# Nanobody substitutions against a RelE/StbE family toxin

A lysine on a helix near the target's N-terminus stands out at this site, with acidic, polar and hydrophobic side chains of the starting binder gathered around it. The target is a bacterial addiction module toxin of the RelE/StbE family, and the binder is a 125-residue nanobody (VHH). All structures here are predicted, and each effect comes from comparing how a model rates the interfaces, with nothing measured.

Target sequence: MKVSITKTSKKSLEKLDNTIQKRILDFLSDLETLENPRIKGKSLKGELKEYWRYRVGDYRILSKIIDNELIILVIDIGHRKNIYNN

Starting binder: QVQLVESGGGLVQPGGSLRLSCAASGFTGKYDAVNWVRQPPGKGLEWVSDILMSSDTTTYADSVEGRFTIIRDNDKKMVYLQMTSLKTEDTAVYYCARGNFLGIEKQLKRGFDYEGQGTQVTVSS

Structure prediction before any mutation:
């Protein structure tokens, strides 16, 4: 499936360490080889079901799938797990 | 060596479509990208889209997202810009340029690495 990244997500990626940049770009390249990249991710709940999230190390990748294209919307460092749910 | 030659411009009516071509060879870097940039009449360069040459990951400017599609054909060593729903604001000279997939804003300030004369796109009734 084709993968695109928003300008905002690209700016976030540019601020990361080079090793993490490579890991994230390699992960996106792997998703491009899949007919259905959903198998590597998790959908969001409810009205946001067209949005898919992925994880690369400590980073979360928020995306959506429109017209057989995966669009990377946000790349951000994952916050620590919610302590109250442990 | 990287070589970039663009073509396919022309006159088209608003709402129309046009496909630009860029002969793009010599890319070997992990983060090398082909960029489409444009220069509207009397204005500076405006970045349009890029494609990572080590994969097919793309990025679009907000003004063209959903209307333009950048496509790579490695067998033919070509990069295309498929433009649809064209507006008069899309009138410009279009260039394909080498750049780094990361650091677009810095490249806009320094100038992109392009060698062609560009291809004129005119969107007019």
């Amino acid at each position: 499936m084709k993968v695109s990244i928003t300008k905002t997500s690209k700016k976030s990626l540019e601020k990361l360490d080079n090793t993490i940049q490579k890991r994230i770009l390699d992960f996106l390249s792997d998703l491009e080889t899949l007919e259905n990249p959903r198998i590597k991710g998790k959908s969001l709940k409810g009205e946001l079901k067209e949005y898919w999230r992925y994880r690369v190390g400590d980073y979360r990748i928020l995306s959506k799938i429109i017209d057989n294209e995966l669009i990377i919307l946000v790349i951000d460092i994952g916050h620590r797990k919610n302590i109250y749910n442990n | 060596q990287v070589q970039l030659v663009e073509s396919g411009g022309g006159l088209v009516q608003p709402g129309g479509s046009l496909r630009l071509s860029c002969a793009a060879s010599g890319f070997t870097g992990k983060y090398d990208a082909v960029n489409w940039v444009r220069q509207p009449p009397g204005k500076g360069l405006e970045w349009v889209s890029d494609i990572l040459m080590s994969s097919d990951t793309t990025t679009y400017a907000d003004s063209v997202e959903g209307r333009f599609t950048i496509i790579r054909d490695n067998d033919k060593k070509m990069v295309y810009l498929q433009m649809t729903s064209l507006k008069t604001e899309d009138t410009a000279v279009y260039y394909c340029a080498r750049g780094n997939f990361l650091g677009i804003e810095k490249q806009l300030k320094r100038g992109f690495d392009y060698e062609g004369q560009g291809t004129q796109v005119t969107v007019s009734s």

Numbering runs sequentially along each chain and follows no antibody scheme. The lysine is target Lys10, which forms a salt bridge with binder Asp50 and touches binder Thr59, Phe101, Leu102 and Ile104. Nearby, binder Thr58 pairs its backbone with a target strand at Val3 and Ile5. Binder Lys30, Tyr31, Asp56 and Thr57 meet a helical stretch of the target bearing Leu25, Asp26 and Glu32.

Every substitution is in the binder. Each mutant is built on and compared with the reference, meaning the best design so far, which at first is the starting binder.

1. Thr57Ser and Thr58Gln change two neighbors, the first hydrogen-bonded to target Glu32 and the second paired with the target strand. The combination is computed to be strongly unfavorable and is dropped. The binder has no reliable placement, so its new contacts cannot be read, and neither substitution can be blamed alone.

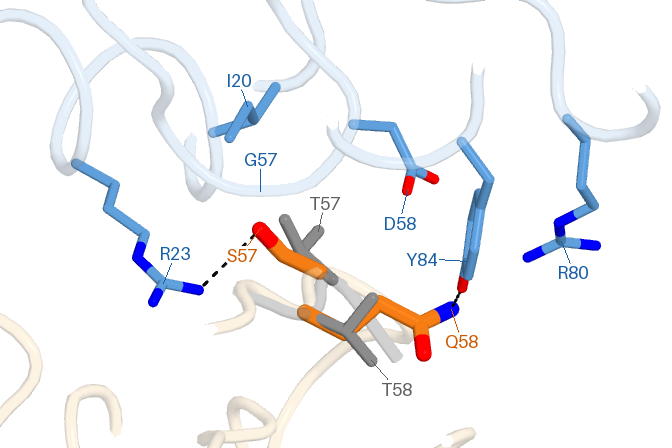
Thr57Ser and Thr58Gln, with the old binder laid onto the new pose, old side chains in gray, new ones in orange, and target residues including Arg23, Asp58 and Arg80 in blue. Here and below, any dashes link polar atoms that lie close in one sampled model; a bond that most other predictions lack is treated as absent in the text.

2. Leu52Val shortens a side chain that grazes target Leu25, while Thr57Tyr puts a large ring in place of the threonine bonded to target Glu32. Together they are computed to be unfavorable, and the reference stands. The predicted pose is uncertain, and either change in shape could be responsible.

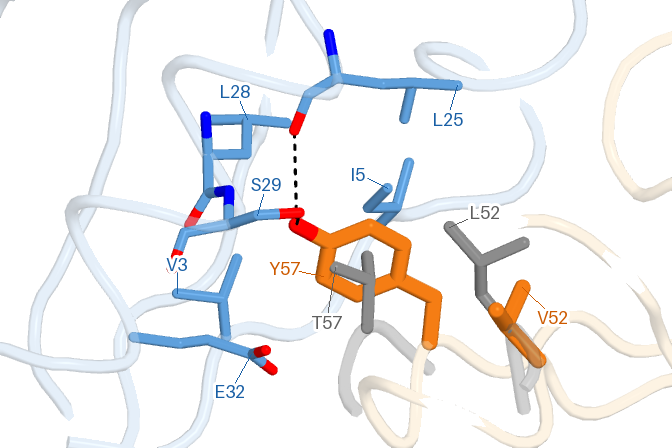
Leu52Val and Thr57Tyr with target Val3, Ile5, Leu25, Leu28, Ser29 and Glu32.

3. Leu102Asn replaces a leucine lying against target Lys10, Leu13, Glu14 and Gln21. The computed effect is strongly unfavorable, and the model no longer docks the binder with confidence. A small polar amide is probably a poor partner for target Leu13 and the aliphatic parts of the surrounding side chains.

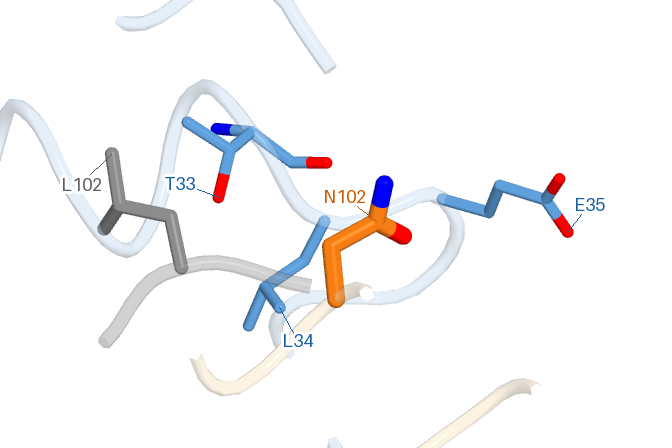
Leu102Asn with target Thr33, Leu34 and Glu35, the old binder overlaid on the new pose.

4. Asp50Glu adds a methylene to the acid that pairs with target Lys10. This is computed to be highly unfavorable, with no dependable pose. Since the charge is unchanged, the likely issue is geometry: the longer side chain may lack room or carry its carboxylate past the lysine.

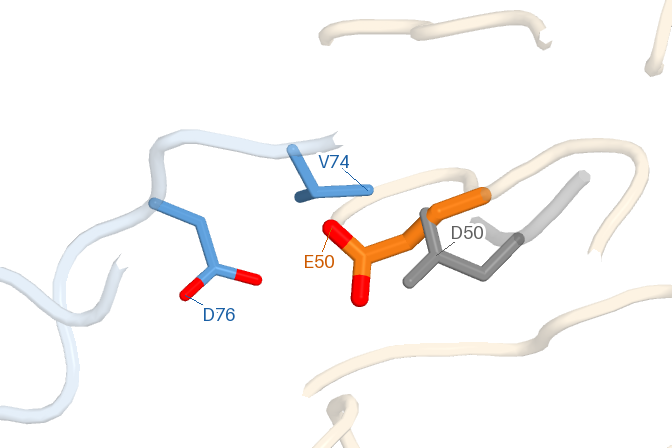
Asp50Glu with target Val74 and Asp76, the old binder overlaid on the new pose.

5. Leu52Val, now alone, trims the leucine at the edge of target Leu25. The mutant is computed to be strongly unfavorable, and its placement is uncertain. So faint a contact does not explain the loss, which may arise from packing within the binder. The valine could also account for the setback in mutant 2 without any harm from the tyrosine.

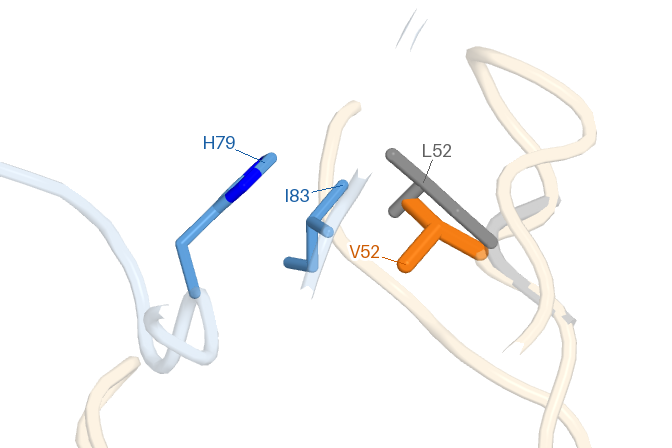
Leu52Val with target His79 and Ile83, the old binder overlaid on the new pose.

6. Tyr31Asp exchanges a ring resting on target Leu25 for a short acid. It is computed to be very unfavorable, and no trustworthy complex emerges. The substitution plausibly uncovers the leucine and also brings negative charge near target Asp26.

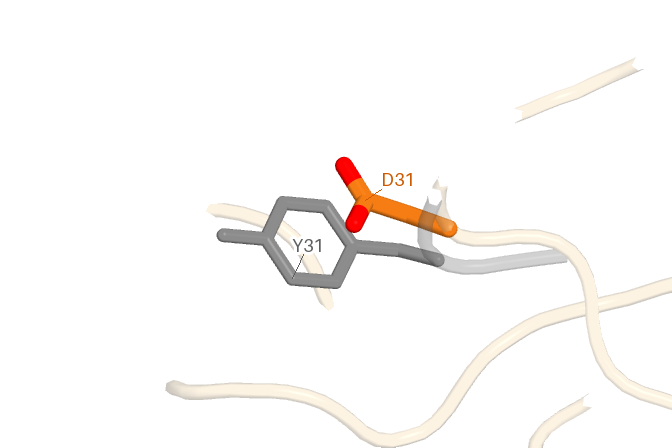
Tyr31Asp, the old binder overlaid on the new pose, with no target residue near enough to draw.

7. Thr59Arg alters a residue that touches target Ile5, Lys7 and Lys10 and hydrogen-bonds to the last of these. The outcome is computed to be strongly unfavorable, leaving the pose in doubt. A long cationic side chain would be expected to crowd this spot and repel the target lysines.

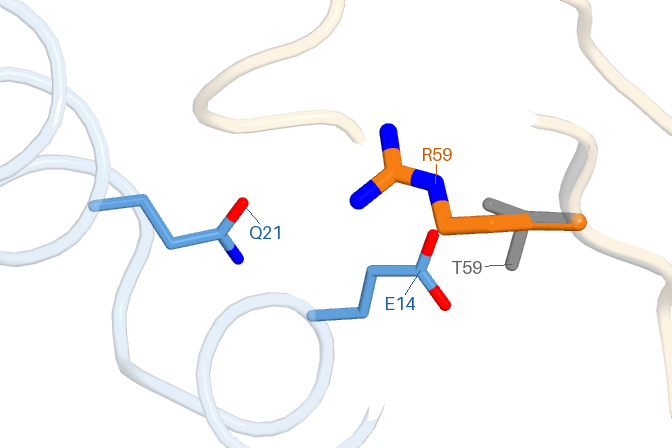
Thr59Arg with target Glu14 and Gln21, the old binder overlaid on the new pose.

8. Phe101Leu removes the ring from a residue that contacts target Ile5 and Lys10 and makes a backbone hydrogen bond to that lysine. The change is computed to be highly unfavorable, and the model cannot settle on a pose. Hydrophobicity alone seems insufficient here, so the ring's size or flat face may matter.

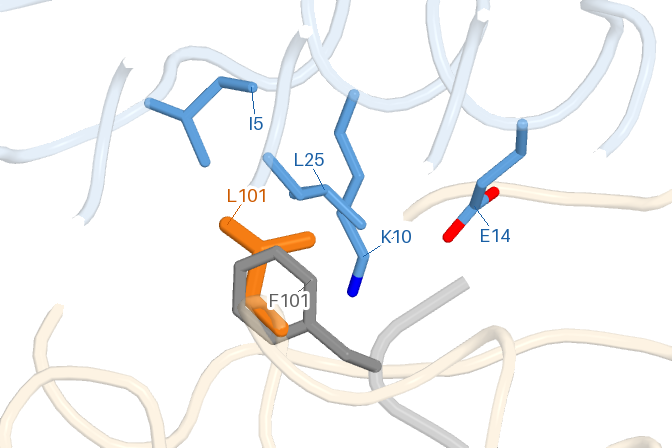
Phe101Leu with target Ile5, Lys10, Glu14 and Leu25.

9. Asp56Leu replaces an acid that has a backbone hydrogen bond to target Glu32 and sits near its like charge. The effect is computed to be about neutral, so the reference is unchanged. Binder Leu56 keeps the backbone bond and leans on the glutamate, which gains a hydrogen bond from binder Ser55. Meanwhile, binder Thr59 loses contact with target Ile5 and Lys7, which may offset any relief from repulsion.

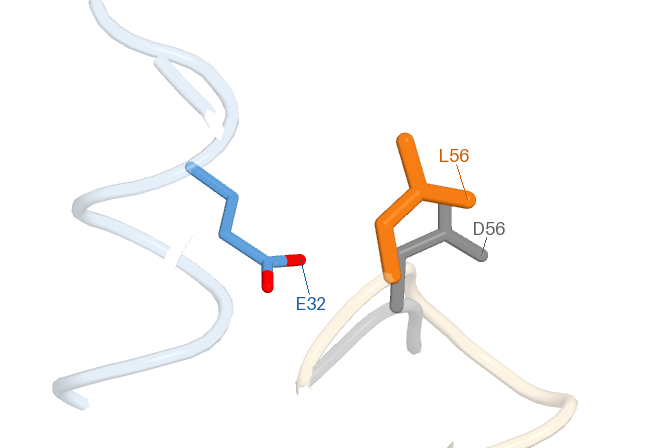
Asp56Leu with target Glu32.

10. Glu105Leu takes away the acid that forms a salt bridge with target Lys11. This mutant is computed to be strongly unfavorable and has no reliable pose. The simplest reading is that a negative or strongly polar side chain suits this lysine-rich helix better than a hydrocarbon does.

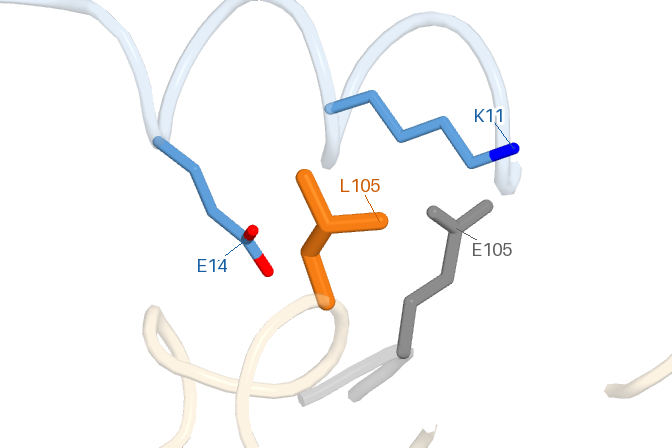
Glu105Leu with target Lys11 and Glu14.

11. Thr58Leu changes the residue whose backbone pairs with target Val3 and Ile5. It is computed to make little difference and is not carried forward. The pairing survives, and the leucine lies against target Lys2 and Ser4. Binder Tyr31 and Ser55 gain hydrogen bonds to the target while binder Thr57 and Thr59 each lose one. The tolerance probably reflects an interaction made mainly through the backbone.

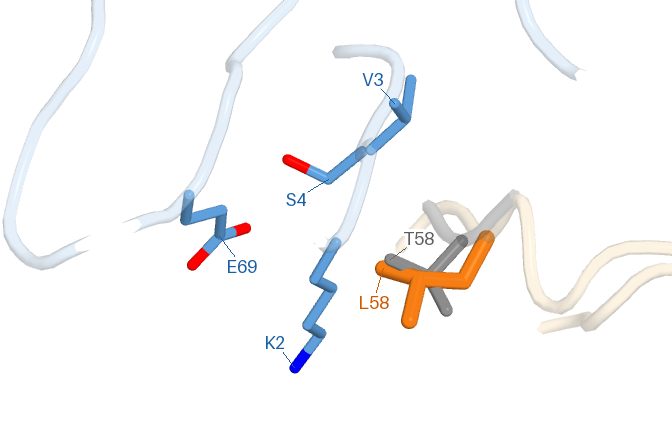
Thr58Leu with target Lys2, Val3, Ser4 and Glu69.

12. Asp50Ile and Ile104Phe both alter partners of target Lys10, one salt-bridged to it and the other packed against it. The pair is computed to be very unfavorable, with the binder's position unresolved. Loss of the salt bridge is a reasonable suspect given mutant 4, but the two effects cannot be separated.

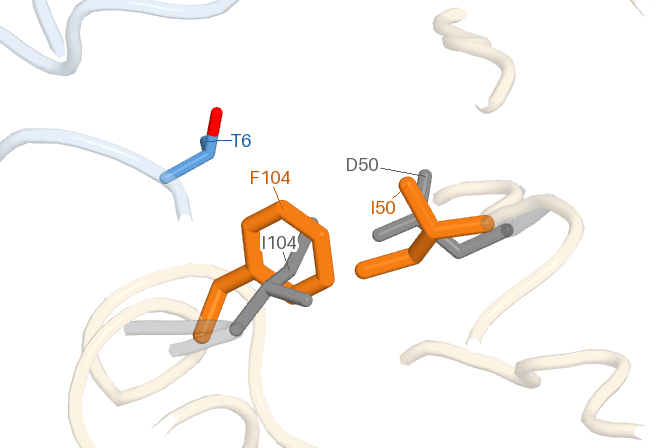
Asp50Ile and Ile104Phe with target Thr6, the old binder overlaid on the new pose.

13. Thr58Trp puts an indole on the residue paired with target Val3 and Ile5. The computed result is strongly unfavorable, and the docking is unreliable. As leucine is tolerated here, the tryptophan may simply be too bulky to let the two backbones meet.

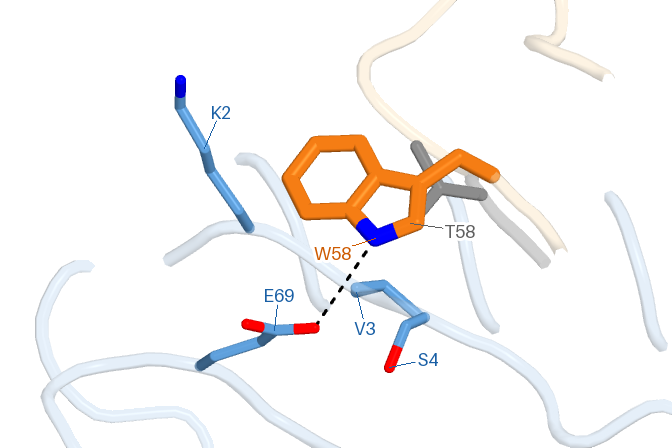
Thr58Trp with target Lys2, Val3, Ser4 and Glu69.

14. Glu105Tyr swaps the salt-bridge partner of target Lys11 for a neutral aromatic residue. It is computed to be highly unfavorable, again without a credible pose. Tyrosine can form hydrogen bonds yet fails as leucine does, which suggests that the charge itself is useful.

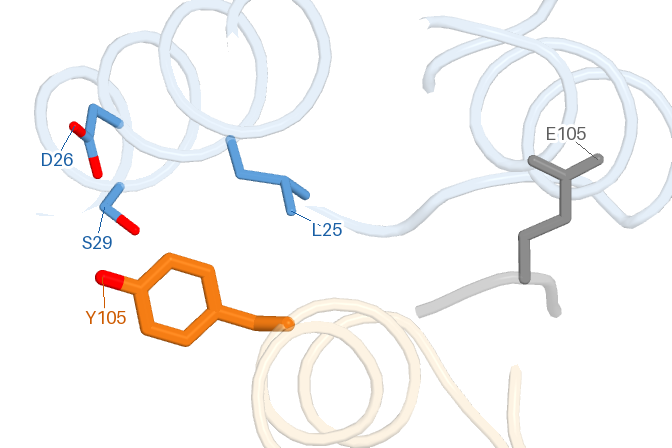
Glu105Tyr with target Leu25, Asp26 and Ser29, the old binder overlaid on the new pose.

15. Leu52Ile moves the branch point of the side chain that brushes target Leu25. The substitution is computed to be strongly unfavorable, and the complex is poorly defined. Isoleucine and valine both branch at the beta carbon, so bulk next to the backbone may disturb this part of the binder.

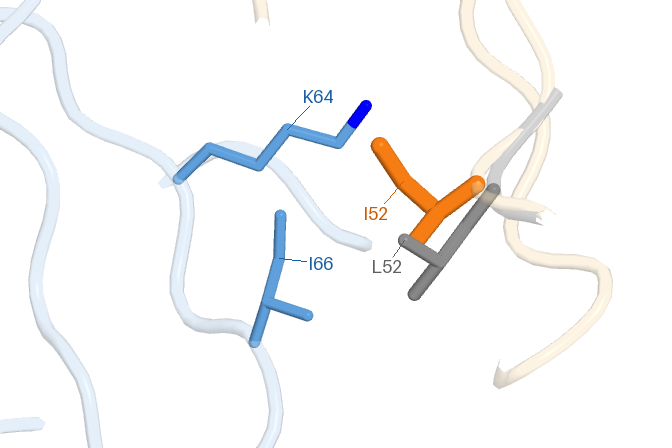
Leu52Ile with target Lys64 and Ile66, the old binder overlaid on the new pose.

16. Leu52Met and Asp56His replace the leucine near target Leu25 and the acid beside target Glu32. The mutant is computed to be favorable and becomes the reference, carrying both substitutions forward. Binder Met52 only skims target Leu25 and Ser29, while binder His56 keeps the backbone bond to target Glu32 and adds packing and another hydrogen bond to it. Binder Thr57 loses its bonds to that glutamate, binder Tyr31 gains one to target Asp26, and binder Leu102 reaches target Leu25. Trading a like charge for a hydrogen-bond partner plausibly helps, and methionine avoids beta branching, but neither substitution is tested alone.

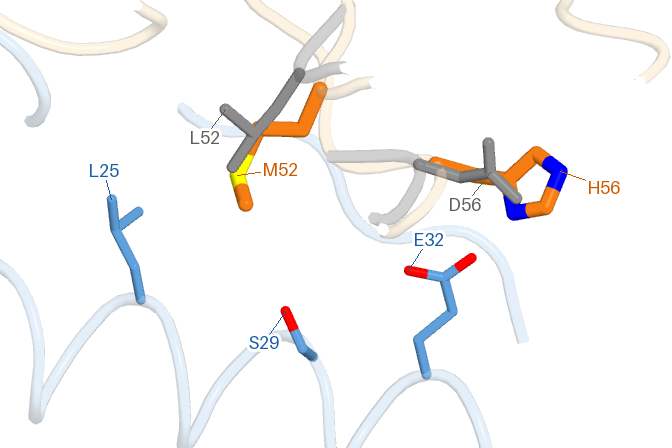
Leu52Met and Asp56His with target Leu25, Ser29 and Glu32.

17. Ser55Thr adds a methyl group to a residue in marginal contact with target Ser29 and Glu32. Against the new reference, it is computed to be strongly unfavorable and yields no secure pose. The contacts offer little explanation, though a branched side chain may not suit the local backbone shape.

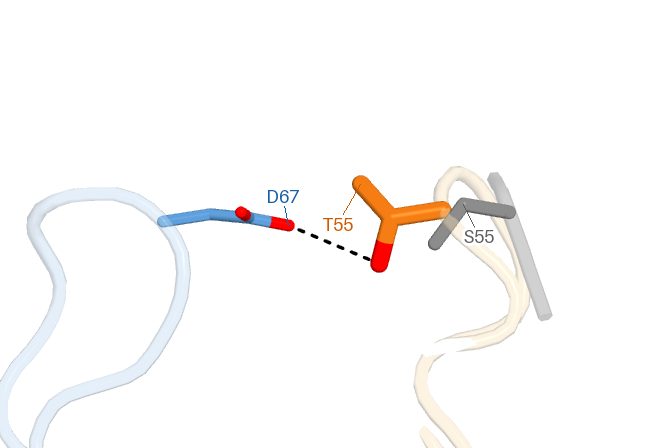
Ser55Thr with target Asp67, the old binder overlaid on the new pose.

18. Ile104Trp enlarges a residue that, in the reference, rests on target Lys10 and has a backbone hydrogen bond to target Glu14. This is computed to be favorable, and the substitution joins the reference. The tryptophan retains both contacts and extends to target Lys7. Nearby packing shifts: binder Thr59 leaves target Ile5 and Lys7, binder Phe101 also leaves Ile5, and binder Thr57 moves onto it. The gain likely comes from a broad ring lying along the aliphatic stems of the target lysines.

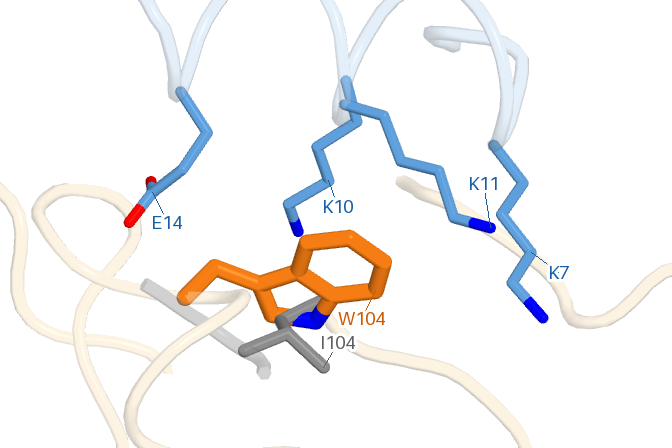
Ile104Trp with target Lys7, Lys10, Lys11 and Glu14.

19. Thr57Ile replaces the hydroxyl with an ethyl group on a residue that now touches only target Ile5. The change is computed to be strongly favorable and is kept. Binder Ile57 contacts target Val3, Ile5, Leu28 and Ser29 and makes a backbone hydrogen bond to target Glu32. Binder Thr58 gains hydrogen bonds to target Ser4, and binder His56 reaches target Lys2 while keeping only its backbone bond to the glutamate. The isoleucine appears to fill a hydrophobic groove between the target's strand and helix.

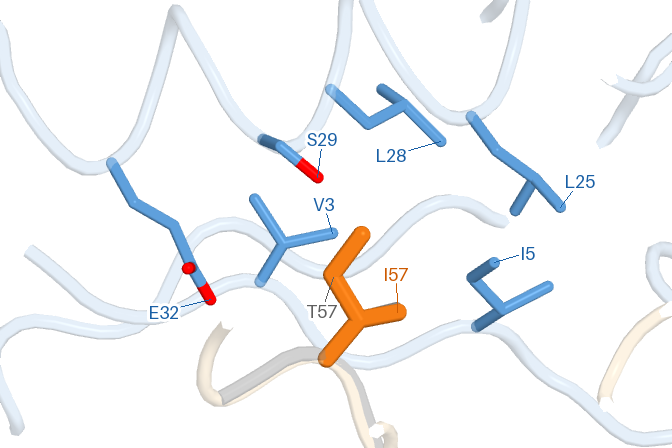
Thr57Ile with target Val3, Ile5, Leu25, Leu28, Ser29 and Glu32.

The best design overall is mutant 19, which carries Leu52Met, Asp56His, Thr57Ile and Ile104Trp. It is computed to be far more favorable than the starting binder, and its interface is predicted with confidence.

Final binder: QVQLVESGGGLVQPGGSLRLSCAASGFTGKYDAVNWVRQPPGKGLEWVSDIMMSSHITTYADSVEGRFTIIRDNDKKMVYLQMTSLKTEDTAVYYCARGNFLGWEKQLKRGFDYEGQGTQVTVSS

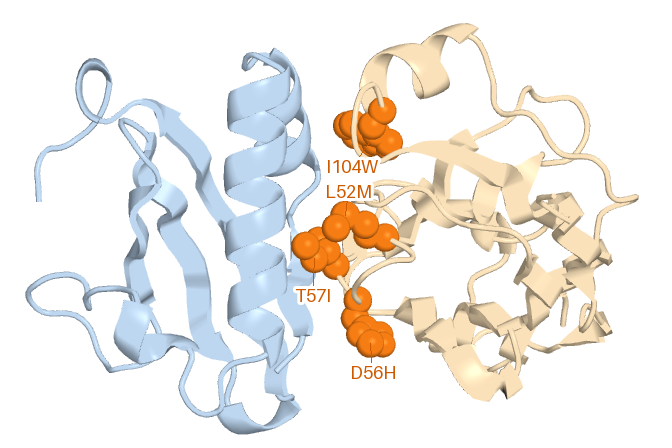
The whole final complex, with the target in pale blue, the binder in pale orange and the side chains that differ from the start as orange spheres.

The predictions favor a binder that pairs its backbone with target Val3 and Ile5 through position 58 and fills the adjoining groove with an aliphatic side chain, isoleucine, at 57. Binder position 58 accepts threonine or leucine. Histidine at binder position 56, near target Glu32, is favored together with methionine at 52, whereas merely replacing the acid at 56 with leucine brings no gain.

Around target Lys10, they favor a short acid at binder position 50, a small residue such as threonine at 59, and aromatic rings at 101 and 104. Along the helix bearing target Leu25 and Asp26, binder Tyr31 and Leu102 supply packing, and binder Lys30 keeps a salt bridge whose worth is untested. Glutamate is preferred at binder position 105, although the reason is uncertain, since in the final model it lies against target Glu14 and has lost its bridge to target Lys11.

In the binder, the predictions argue against beta-branched residues at 52 and 55, tryptophan at 58, arginine at 59, small polar residues at 31 and 102, and leucine or tyrosine at 105. They also disfavor Asp50Glu and Phe101Leu, which suggests that the partners of target Lys10 need a matching length and shape as well as suitable charge or hydrophobicity.